# Minibinder design notes: UPF0145 protein BceJ2315_57450

The target is UPF0145 protein BceJ2315_57450 from *Burkholderia cenocepacia*; the sequence shown may be one domain of it.

Target sequence: MTESNRSLDDLSPARVTTAFDLPGHTTVRSLGVAQGIVVRSRSIVGSFGASLQTIFGGNITLYTSLCEKAREQAFDKMLAEACKLGANAIVAMRYDSTEIGSGVTEVICYGTAVQVAHAAGA

Starting design, a 72-residue minibinder: SHINVSLEELDLVTEEHVREALRQKPPGESEESFLRKMSKAIGLLRGKGFSDENVAFAMRRATEVIREFFNQ

Structure prediction before any mutation:
């Protein structure tokens, strides 16, 4: 396989930044916004925990870990979208939460999908 | 009082709760015993407004996660 590519390696989590640029690199193409969206309902999470605790006992309270999983899933979806756009980096990455109904939250991870190259002489 | 939930959310919530219950499982509890408890627990969701279809989906996913755990 011969890859004549002046762009850098494939997109990876190491090439995602909240900054507007990636140090030591020049943006050569902006490919648009990549995003991942995950929805969570507080009542659904609470209902499962309560039902399991009734039968199994103990403390089955997963709000924090499910929030962490929601962010992880949104991030992975954003990466997949950026990859399909041909990006090798993502800049200006953000997380945001939006209420779309009582007790229902949308978690979004988004950023600008870009192609970067090493800055000359850097 | 009816619950609307996407299958994607239900899948994740089911899997994570089942894995947490498995993490807390007493040593030596059999797959059959654990499945019976899980069936009872998921059945309680009907009293919380979950549809029969959602309960069936949750039980199917729970069963897959439990069997995977006990087979490895």
């Amino acid at each position: 396989m011969t890859e004549s590519n002046r762009s850098l390696d494939d997109l990876s989590p190491a090439r995602v930044t909240t900054a507007f640029d990636l140090p030591g690199h020049t943006t050569v193409r902006s490919l648009g916004v990549a995003q991942g969206i995950v929805v969570r309902s507080r009542s659904i999470v609470g209902s499962f925990g309560a039902s399991l605790q009734t039968i199994f006992g103990g403390n089955i309270t997963l709000y924090t870990s499910l929030c962490e999983k929601a962010r992880e899933q949104a991030f992975d979806k954003m990466l997949a979208e950026a990859c399909k756009l041909g990006a090798n980096a993502i800049v200006a990455m953000r997380y945001d939460s939006t209420e779309i109904g009582s007790g229902v939250t949308e978690v979004i991870c988004y950023g600008t999908a870009v192609q970067v190259a090493h800055a000359a002489g850097a | 009082s009816h619950i609307n939930v996407s299958l994607e959310e239900l899948d994740l919530v089911t899997e994570e709760h089942v894995r947490e219950a498995l993490r807390q499982k007493p040593p030596g509890e059999s797959e059959e015993s654990f499945l019976r408890k899980m069936s009872k627990a998921i059945g309680l969701l009907r009293g919380k407004g979950f549809s029969d279809e959602n309960v069936a989906f949750a039980m199917r996913r729970a069963t897959e996660v439990i069997r995977e755990f006990f087979n490895q």

Every structure and every outcome on this page is computed; none of these binders has been made or tested in a laboratory.

## Step 1: E9D + L12Q

Glu9 becomes Asp and Leu12 becomes Gln, both in the binder's helix 1. The pair is predicted to be tolerated, with binding about level with the starting design, which stays the incumbent (the best design so far). Glu9 packs on the target's Arg40 and Ser41 and hydrogen-bonds to the backbone of Ser41; Asp9 instead forms a salt bridge with Arg40. Leu12 covers Arg40, Leu66, Lys69 and Gln73, while Gln12 keeps only Arg40. The new charge pairing may offset the lost packing.

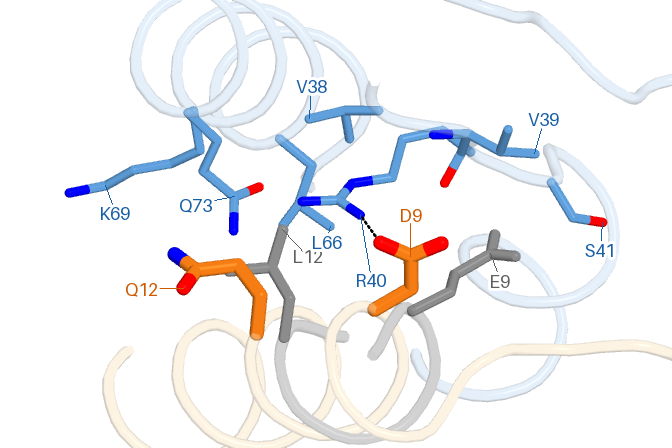
E9D and L12Q in close-up, with the old side chains gray, the new ones orange, and target residues including Arg40, Ser41, Leu66, Lys69 and Gln73 blue. Dashes in these pictures mark polar contacts in a single prediction; the text goes by what most predictions agree on, which may be fewer bonds.

## Step 2: N4Q + E9I + K37I

Three swaps go in together: Asn4 to Gln in the N-terminal loop, Glu9 to Ile in helix 1, and Lys37 to Ile in helix 2. The set is predicted to be severely damaging, and the incumbent stays. In the incumbent, Asn4 makes only marginal contact with the target's Ile44, Glu9 bonds to the backbone of Ser41, and Lys37 lies against Ile55 and Phe56. The variant has no reliable modelled pose, so its contacts cannot be read. An isoleucine side chain cannot replace Glu9's hydrogen bond, which may contribute, but the three swaps are not separated.

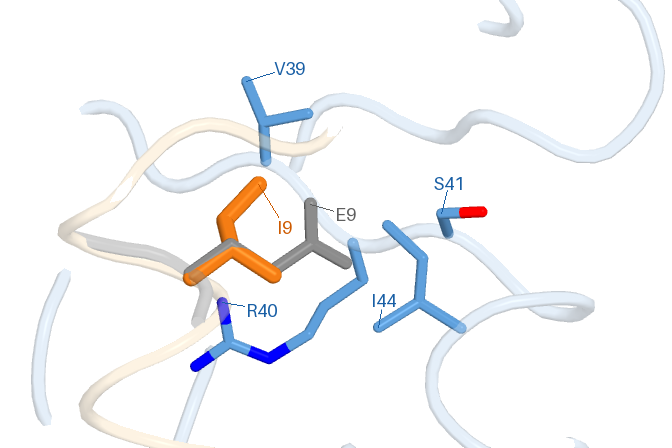
E9I laid onto the earlier design's pose, with the target's Val39, Arg40, Ser41 and Ile44.

## Step 3: F34H + K40A

In helix 2, Phe34 becomes His and Lys40 becomes Ala. Predicted binding barely moves, so the pair counts as tolerated and the incumbent is unchanged. His34 still rests on the target's Phe56, as Phe34 does, and Ala40 still touches Ile55, as Lys40 does. The binder's Ala21 also picks up a contact with Phe56. Histidine is smaller and more polar than phenylalanine but still aromatic, which may be why the contact survives.

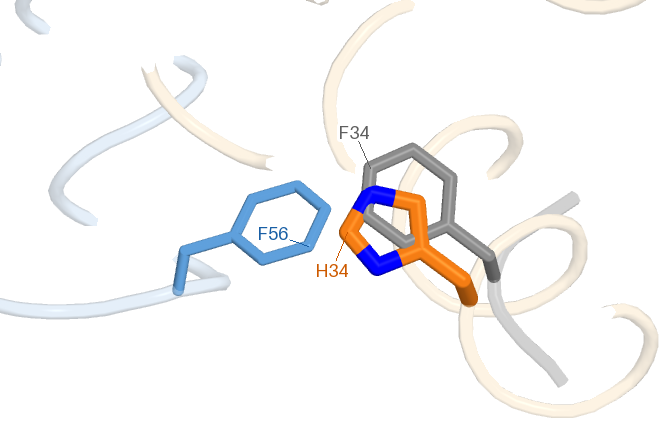
F34H in close-up beside the target's Phe56.

## Step 4: L12Q + A21V + K37R

Leu12 becomes Gln and Ala21 becomes Val in helix 1, while Lys37 becomes Arg in helix 2. Together they are predicted to improve binding, and this design becomes the incumbent. Gln12 gives up Leu66, Lys69 and Gln73 but hydrogen-bonds to the target's Arg40 and touches Val38. Val21 packs on Leu52 and Phe56, where Ala21 has only faint contacts with Leu52 and Ile60. Arg37 keeps Ile55 and Phe56 and adds a hydrogen bond to the backbone of Ile55. Valine's larger nonpolar surface plausibly helps, though no single swap can be credited.

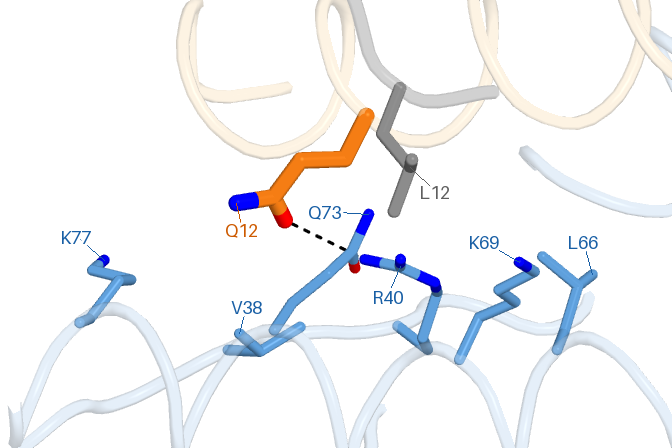
L12Q in close-up, with target residues including Val38, Arg40, Leu66, Lys69 and Gln73.

## Step 5: E9K + E20K

Two helix 1 glutamates, Glu9 and Glu20, become lysines. This is predicted to impair binding drastically, and the step 4 design remains the incumbent. There, Glu9 packs on the target's Val39, Arg40 and Ser41 and bonds to the backbone of Ser41, while Glu20 packs on Leu62. With lysines in place, the model gives no dependable pose. Lys9 would bring positive charge towards the target's Arg40, a likely source of repulsion, but Lys20 changes at the same time.

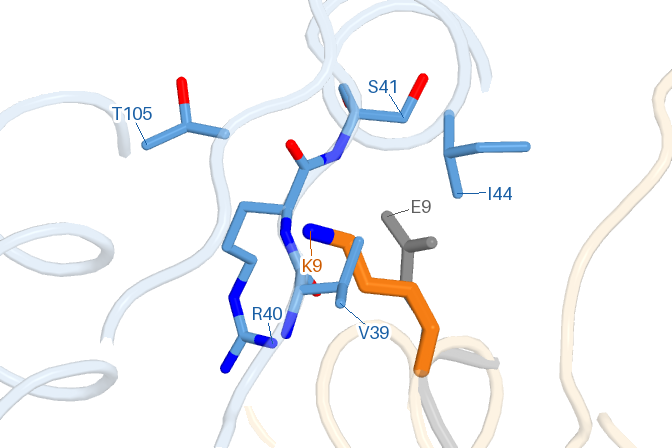
E9K laid onto the earlier design's pose, with target residues including Val39, Arg40, Ser41 and Ile44.

## Step 6: V5F + R37N

Val5, in the N-terminal loop, becomes Phe, and Arg37, in helix 2, becomes Asn. The combination is predicted to be damaging, so the incumbent holds. Phe5 stays on the target's Ile44, just as Val5 does. Asn37 still touches Ile55 and Phe56 but loses the hydrogen bond to the backbone of Ile55, and the binder's Ala41 loses Phe56. Asparagine's shorter side chain may reach less well, although the part played by Phe5 is unresolved.

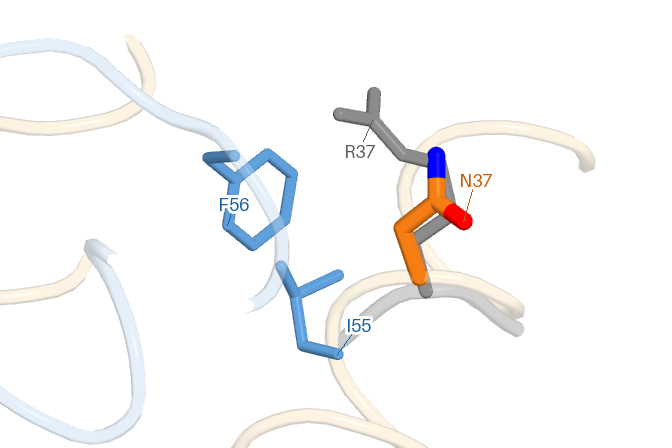
R37N in close-up, with the target's Ile55 and Phe56.

## Step 7: E20D + A41R + L44I

Glu20 in helix 1 becomes Asp; in helix 2, Ala41 becomes Arg and Leu44 becomes Ile. Predicted binding collapses, and the incumbent is kept. Before the change, Glu20 contacts the target's Leu62, Ala41 sits against Leu52, Ile55 and Phe56, and Leu44 covers Ser51, Thr54 and Ile55. The variant's placement is too uncertain to compare contacts. A large, charged arginine is probably a poor replacement for a small alanine among those nonpolar residues, but the three swaps are not tested apart.

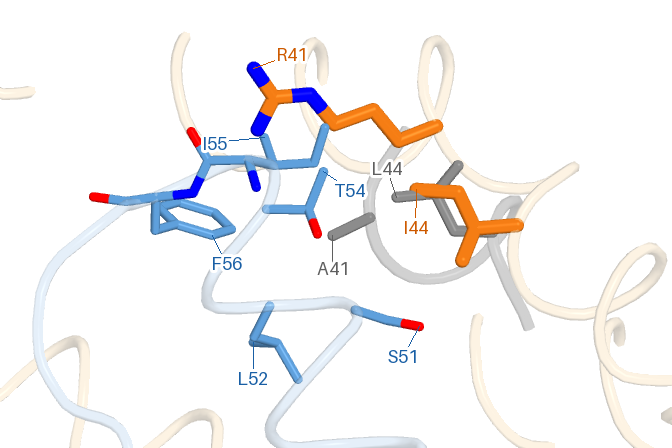
A41R and L44I laid onto the earlier design's pose, with the target's Ser51, Leu52, Thr54, Ile55 and Phe56.

## Step 8: Q12L + H17M

In helix 1, Gln12 returns to Leu and His17 becomes Met. The result is predicted to be damaging, and the incumbent stands. Leu12 packs on the target's Arg40, Lys69 and Gln73 but loses the hydrogen bond to Arg40. Met17 keeps Val45, Phe48, Leu52 and Leu62 and adds Gly49, yet loses His17's hydrogen bond to the backbone of Val45. Elsewhere, Arg37 loses its bond to the backbone of Ile55. Both new side chains are less polar, so lost hydrogen bonding may outweigh the retained packing.

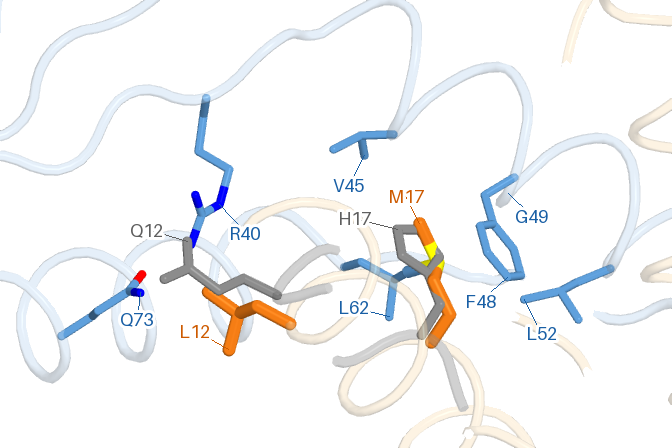
H17M and Q12L in close-up, with target residues including Arg40, Val45, Phe48, Leu52 and Leu62.

## Step 9: E20D + V21L

Neighbors in helix 1 change here: Glu20 to Asp and Val21 to Leu. The pair is predicted to impair binding, leaving the incumbent in place. Both positions keep their partners, Asp20 on the target's Leu62 and Leu21 on Leu52 and Phe56. The losses lie elsewhere: Val13 no longer packs on Val45, and His17 loses both its packing on Val45 and its hydrogen bond to that residue's backbone. The swapped residues' own contacts do not explain the drop.

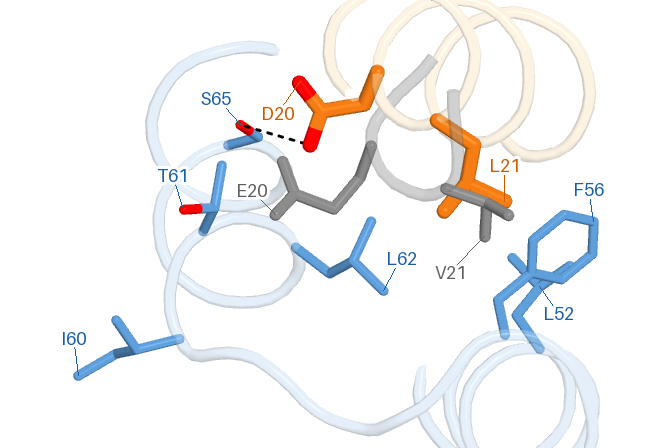
V21L and E20D in close-up, with target residues including Leu52, Phe56, Ile60 and Leu62.

## Step 10: V13P + A58E

Val13 in helix 1 becomes Pro, and Ala58 in helix 3 becomes Glu. Binding is predicted to suffer heavily, and the incumbent does not change. Val13 packs on the target's Ile44, Val45 and Phe48, whereas Ala58 has only a slight contact with Phe48. No trustworthy pose emerges for the variant. Proline generally disrupts the middle of a helix, which is a plausible cause, though Glu58 could also contribute.

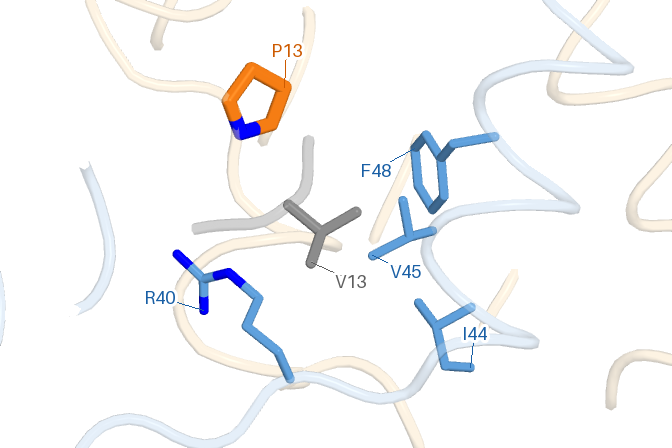
V13P laid onto the earlier design's pose, with the target's Arg40, Ile44, Val45 and Phe48.

## Step 11: I3D + Q24R

Ile3 in the N-terminal loop becomes Asp, and Gln24 in helix 1 becomes Arg. The pair is predicted to be advantageous, and the variant becomes the incumbent. Asp3 has no lasting target contact, while the binder's His2 takes up packing on Ile44, which Ile3 leaves. Arg24 preserves Gln24's hydrogen bond to the backbone of the target's Asn59. Two other such bonds disappear, from His17 to Val45 and from Arg37 to Ile55. The contacts do not account for the gain, nor show which swap matters.

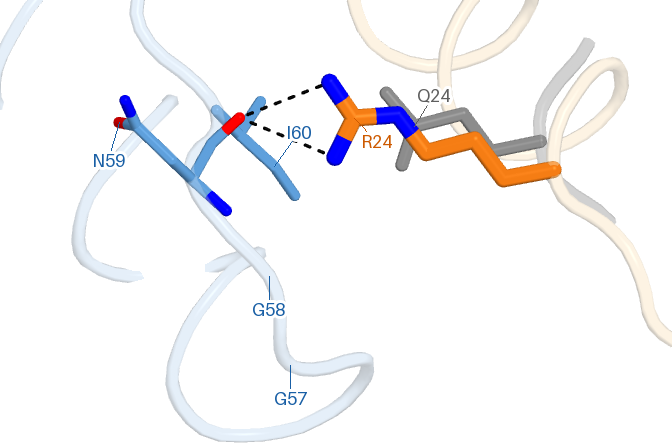
Q24R in close-up, with the target's Gly57, Gly58, Asn59 and Ile60.

## Step 12: R24K + L45K

Arg24 in helix 1 and Leu45 in helix 2 both become Lys. The outcome is predicted to be strongly damaging, and the step 11 design stays as the incumbent. Lys24 keeps the hydrogen bond to the backbone of the target's Asn59. Leu45 packs on Ser47 and Phe48; Lys45 bonds to Ser47 and touches Ser51 but loses Phe48. Contacts from the binder's Leu10 to Phe48 and Lys48 to Ser47 also vanish. Replacing a nonpolar side chain with a charged one beside Phe48 may be costly, though Lys24 is not ruled out.

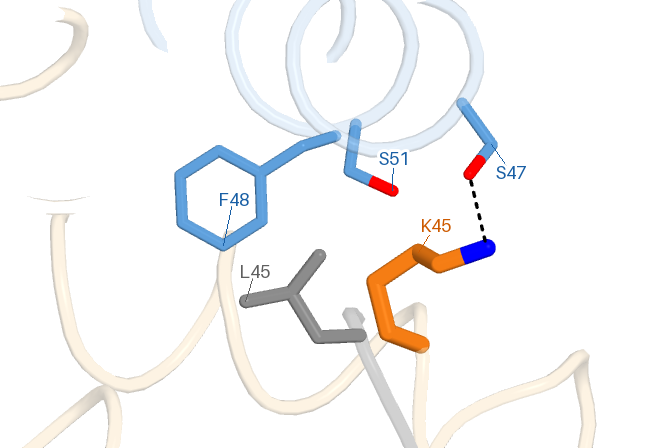
L45K in close-up, with the target's Ser47, Phe48 and Ser51.

## Step 13: E8W + H17W

Glu8 and His17, both in helix 1, become Trp. Predicted binding falls sharply, so the incumbent is retained. Glu8 forms a salt bridge with the target's Lys77, whereas Trp8 has only a weak contact with Gln73. Trp17 gains contacts with Gly49 and Ile60 and a hydrogen bond to the backbone of Val45, while keeping Val45, Phe48, Leu52 and Leu62. The binder's Leu45 and Phe50 lose contacts with Ser47 and Phe48. Losing the charge pair may hurt; extra contacts at position 17 do not rescue the design.

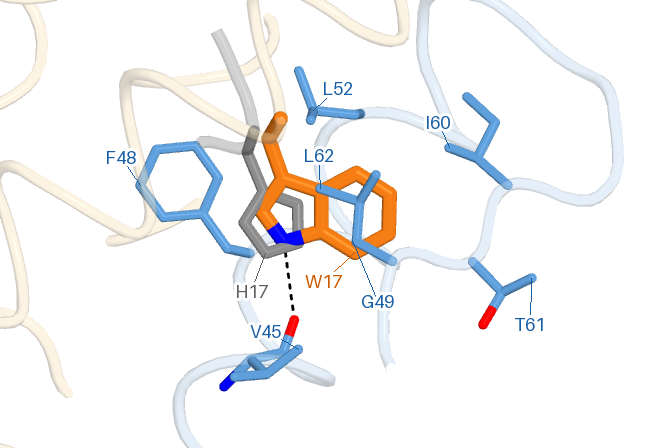
H17W in close-up, with target residues including Val45, Phe48, Leu52, Ile60 and Leu62.

## Step 14: E8M + Q12W + A41S

Glu8 becomes Met and Gln12 becomes Trp in helix 1, with Ala41 becoming Ser in helix 2. The trio is predicted to impair binding, and the incumbent persists. Met8 loses the salt bridge with the target's Lys77 and finds no stable partner. Trp12 packs on Arg40, Leu66 and Lys69 but loses Gln12's hydrogen bond to Gln73. Ser41 bonds to the backbones of Ser51 and Leu52, yet no longer packs on Leu52. The lost polar pairings may count against the set, without isolating any one swap.

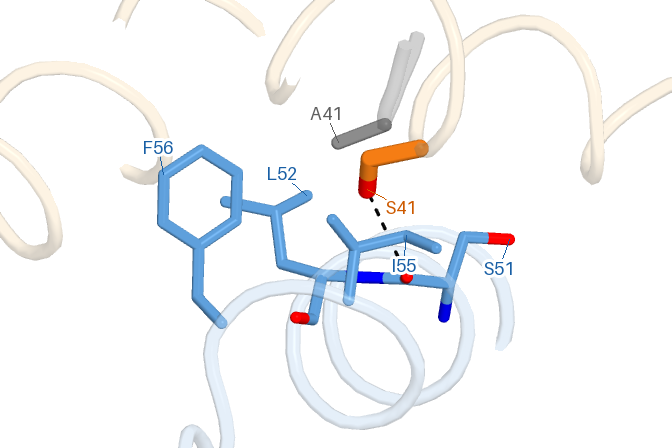
A41S in close-up, with the target's Ser51, Leu52, Ile55 and Phe56.

## Step 15: T14S + V21L + R24N

All three swaps fall in helix 1: Thr14 to Ser, Val21 to Leu, and Arg24 to Asn. They are predicted to be damaging as a group, and the incumbent remains. Ser14 still packs on the target's Phe48, and Leu21 still packs on Leu52 and Phe56. Asn24, however, loses the hydrogen bond to the backbone of Asn59 and has no steady contact. Its side chain is much shorter than arginine's, a possible reason for the decline, but the other two swaps remain entangled with it.

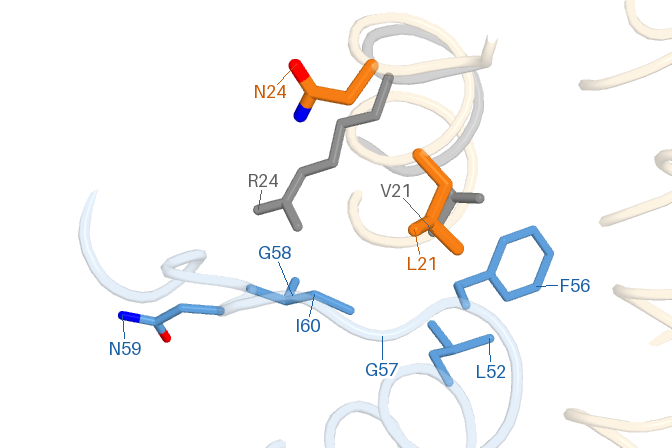
V21L and R24N in close-up, with target residues including Leu52, Phe56, Asn59 and Ile60.

## Step 16: E20S + K40R

Glu20 in helix 1 becomes Ser, and Lys40 in helix 2 becomes Arg. The pair is predicted to be tolerated, with no meaningful change, so the incumbent is not replaced. Ser20 still meets the target's Leu62, and the binder's Arg40 still lies on Ile55. The binder's His2 gains a hydrogen bond to Ser47, while contacts from Leu44, Leu45 and Phe50 drop away. Retained contacts at both swapped positions are consistent with the near-neutral result.

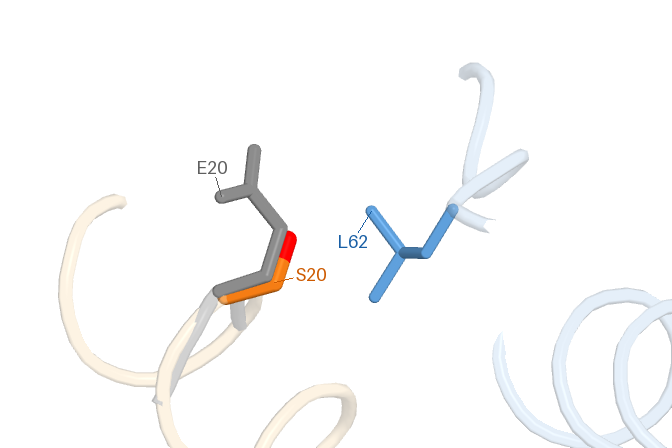
E20S in close-up beside the target's Leu62.

## Step 17: L10G + R24K

In helix 1, Leu10 becomes Gly and Arg24 becomes Lys. This pair is predicted to be severely damaging, and the incumbent carries on. Leu10 packs on the target's Phe48, and Arg24 bonds to the backbone of Asn59. The model cannot settle on a pose for the variant. Glycine has no side chain to cover Phe48, a likely contributor, but Lys24 arrives in the same design.

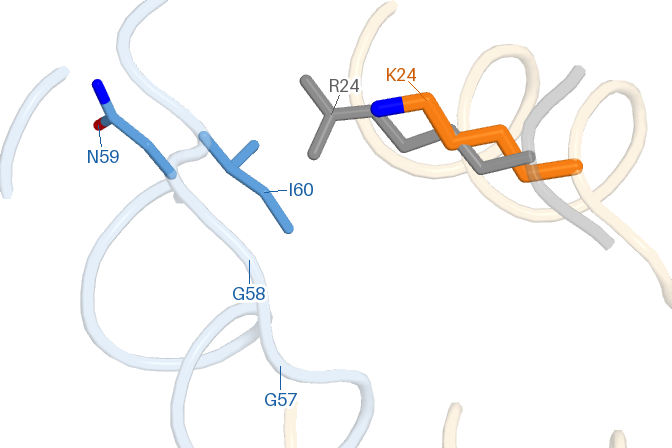
R24K laid onto the earlier design's pose, with the target's Gly57, Gly58, Asn59 and Ile60.

## Step 18: A41F + F50L

Ala41 in helix 2 becomes Phe, and Phe50, in the loop after it, becomes Leu. Binding is predicted to be greatly impaired, and the incumbent is untouched. Ala41 nestles against the target's Leu52, Ile55 and Phe56, while Phe50 covers Ile44, Ser47 and Phe48. The variant's pose is unreliable. Phenylalanine may be too bulky for alanine's place, but the simultaneous loss of an aromatic ring at position 50 leaves the cause open.

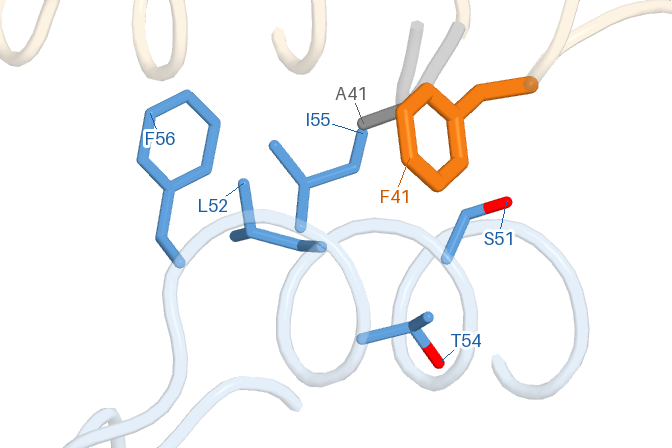
A41F in close-up, with the target's Ser51, Leu52, Thr54, Ile55 and Phe56.

## Step 19: S6D + E9D

Ser6 in the N-terminal loop and Glu9 in helix 1 both become Asp. The pair is predicted to improve binding, and the variant becomes the incumbent. Asp6 packs on the target's Val39, where Ser6 has no steady contact. Asp9 keeps the hydrogen bond to the backbone of Ser41 and adds a salt bridge with Arg40 and packing on Val39. Negative charge near Arg40 is a reasonable explanation, although E9D with L12Q in step 1 brings no clear gain, and S6D is never tried alone.

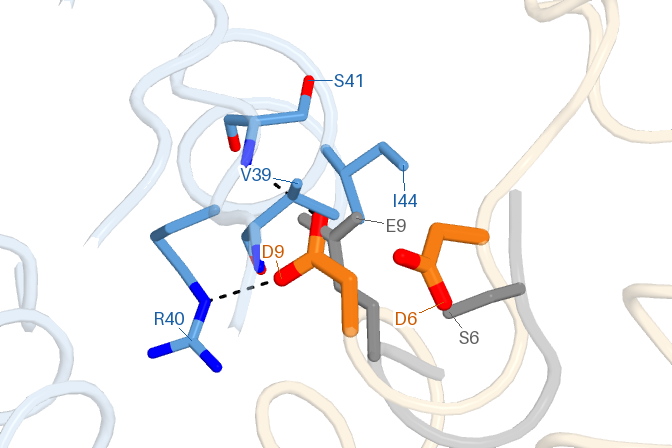
E9D and S6D in close-up, with the target's Val39, Arg40, Ser41 and Ile44.

## Final design

The step 19 design is the overall best, predicted to bind far better than the starting design. It carries I3D, S6D, E9D, L12Q, A21V, Q24R and K37R.

Final design: SHDNVDLEDLDQVTEEHVREVLRRKPPGESEESFLRRMSKAIGLLRGKGFSDENVAFAMRRATEVIREFFNQ

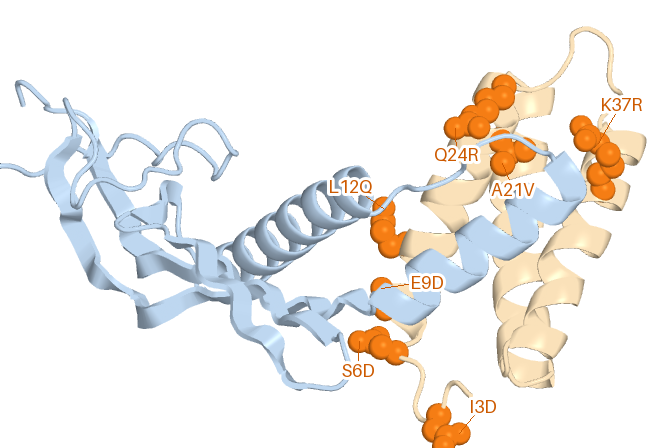
The whole final complex, with the target pale blue, the binder pale orange, and side chains that differ from the start shown as orange spheres.

## What this target wants from a binder

The predictions favor a nonpolar core around the target's Phe48, Leu52, Ile55 and Phe56. Leu10, Val13, Leu44, Leu45 and Phe50 supply much of it, and every replacement tried there belongs to a damaging set. Position 41 seems to want a small, nonpolar residue: sets containing Arg, Phe or Ser all do worse. Val21 joins an improving set, while Leu21 appears only in damaging ones.

Around this core, the predictions favor matched charge and polarity. Acidic residues suit position 8, facing Lys77, and position 9, near Arg40; Ile or Lys at position 9 is best avoided. Gln12 is favored over Leu or Trp in the later backgrounds, and His17 over Met or Trp. Arg is favored at positions 24 and 37, where Asn looks too short, though even Lys24 occurs only in damaging sets.

Some positions are more forgiving. Position 40 accepts Ala or Arg, position 34 accepts His, and position 20 accepts Ser, but Lys20 and Asp20 appear only in damaging sets. Most of these swaps travel in company, so each preference is a lead to test singly. More contacts alone are not a dependable guide: Trp17 gains several in a design predicted to be much worse.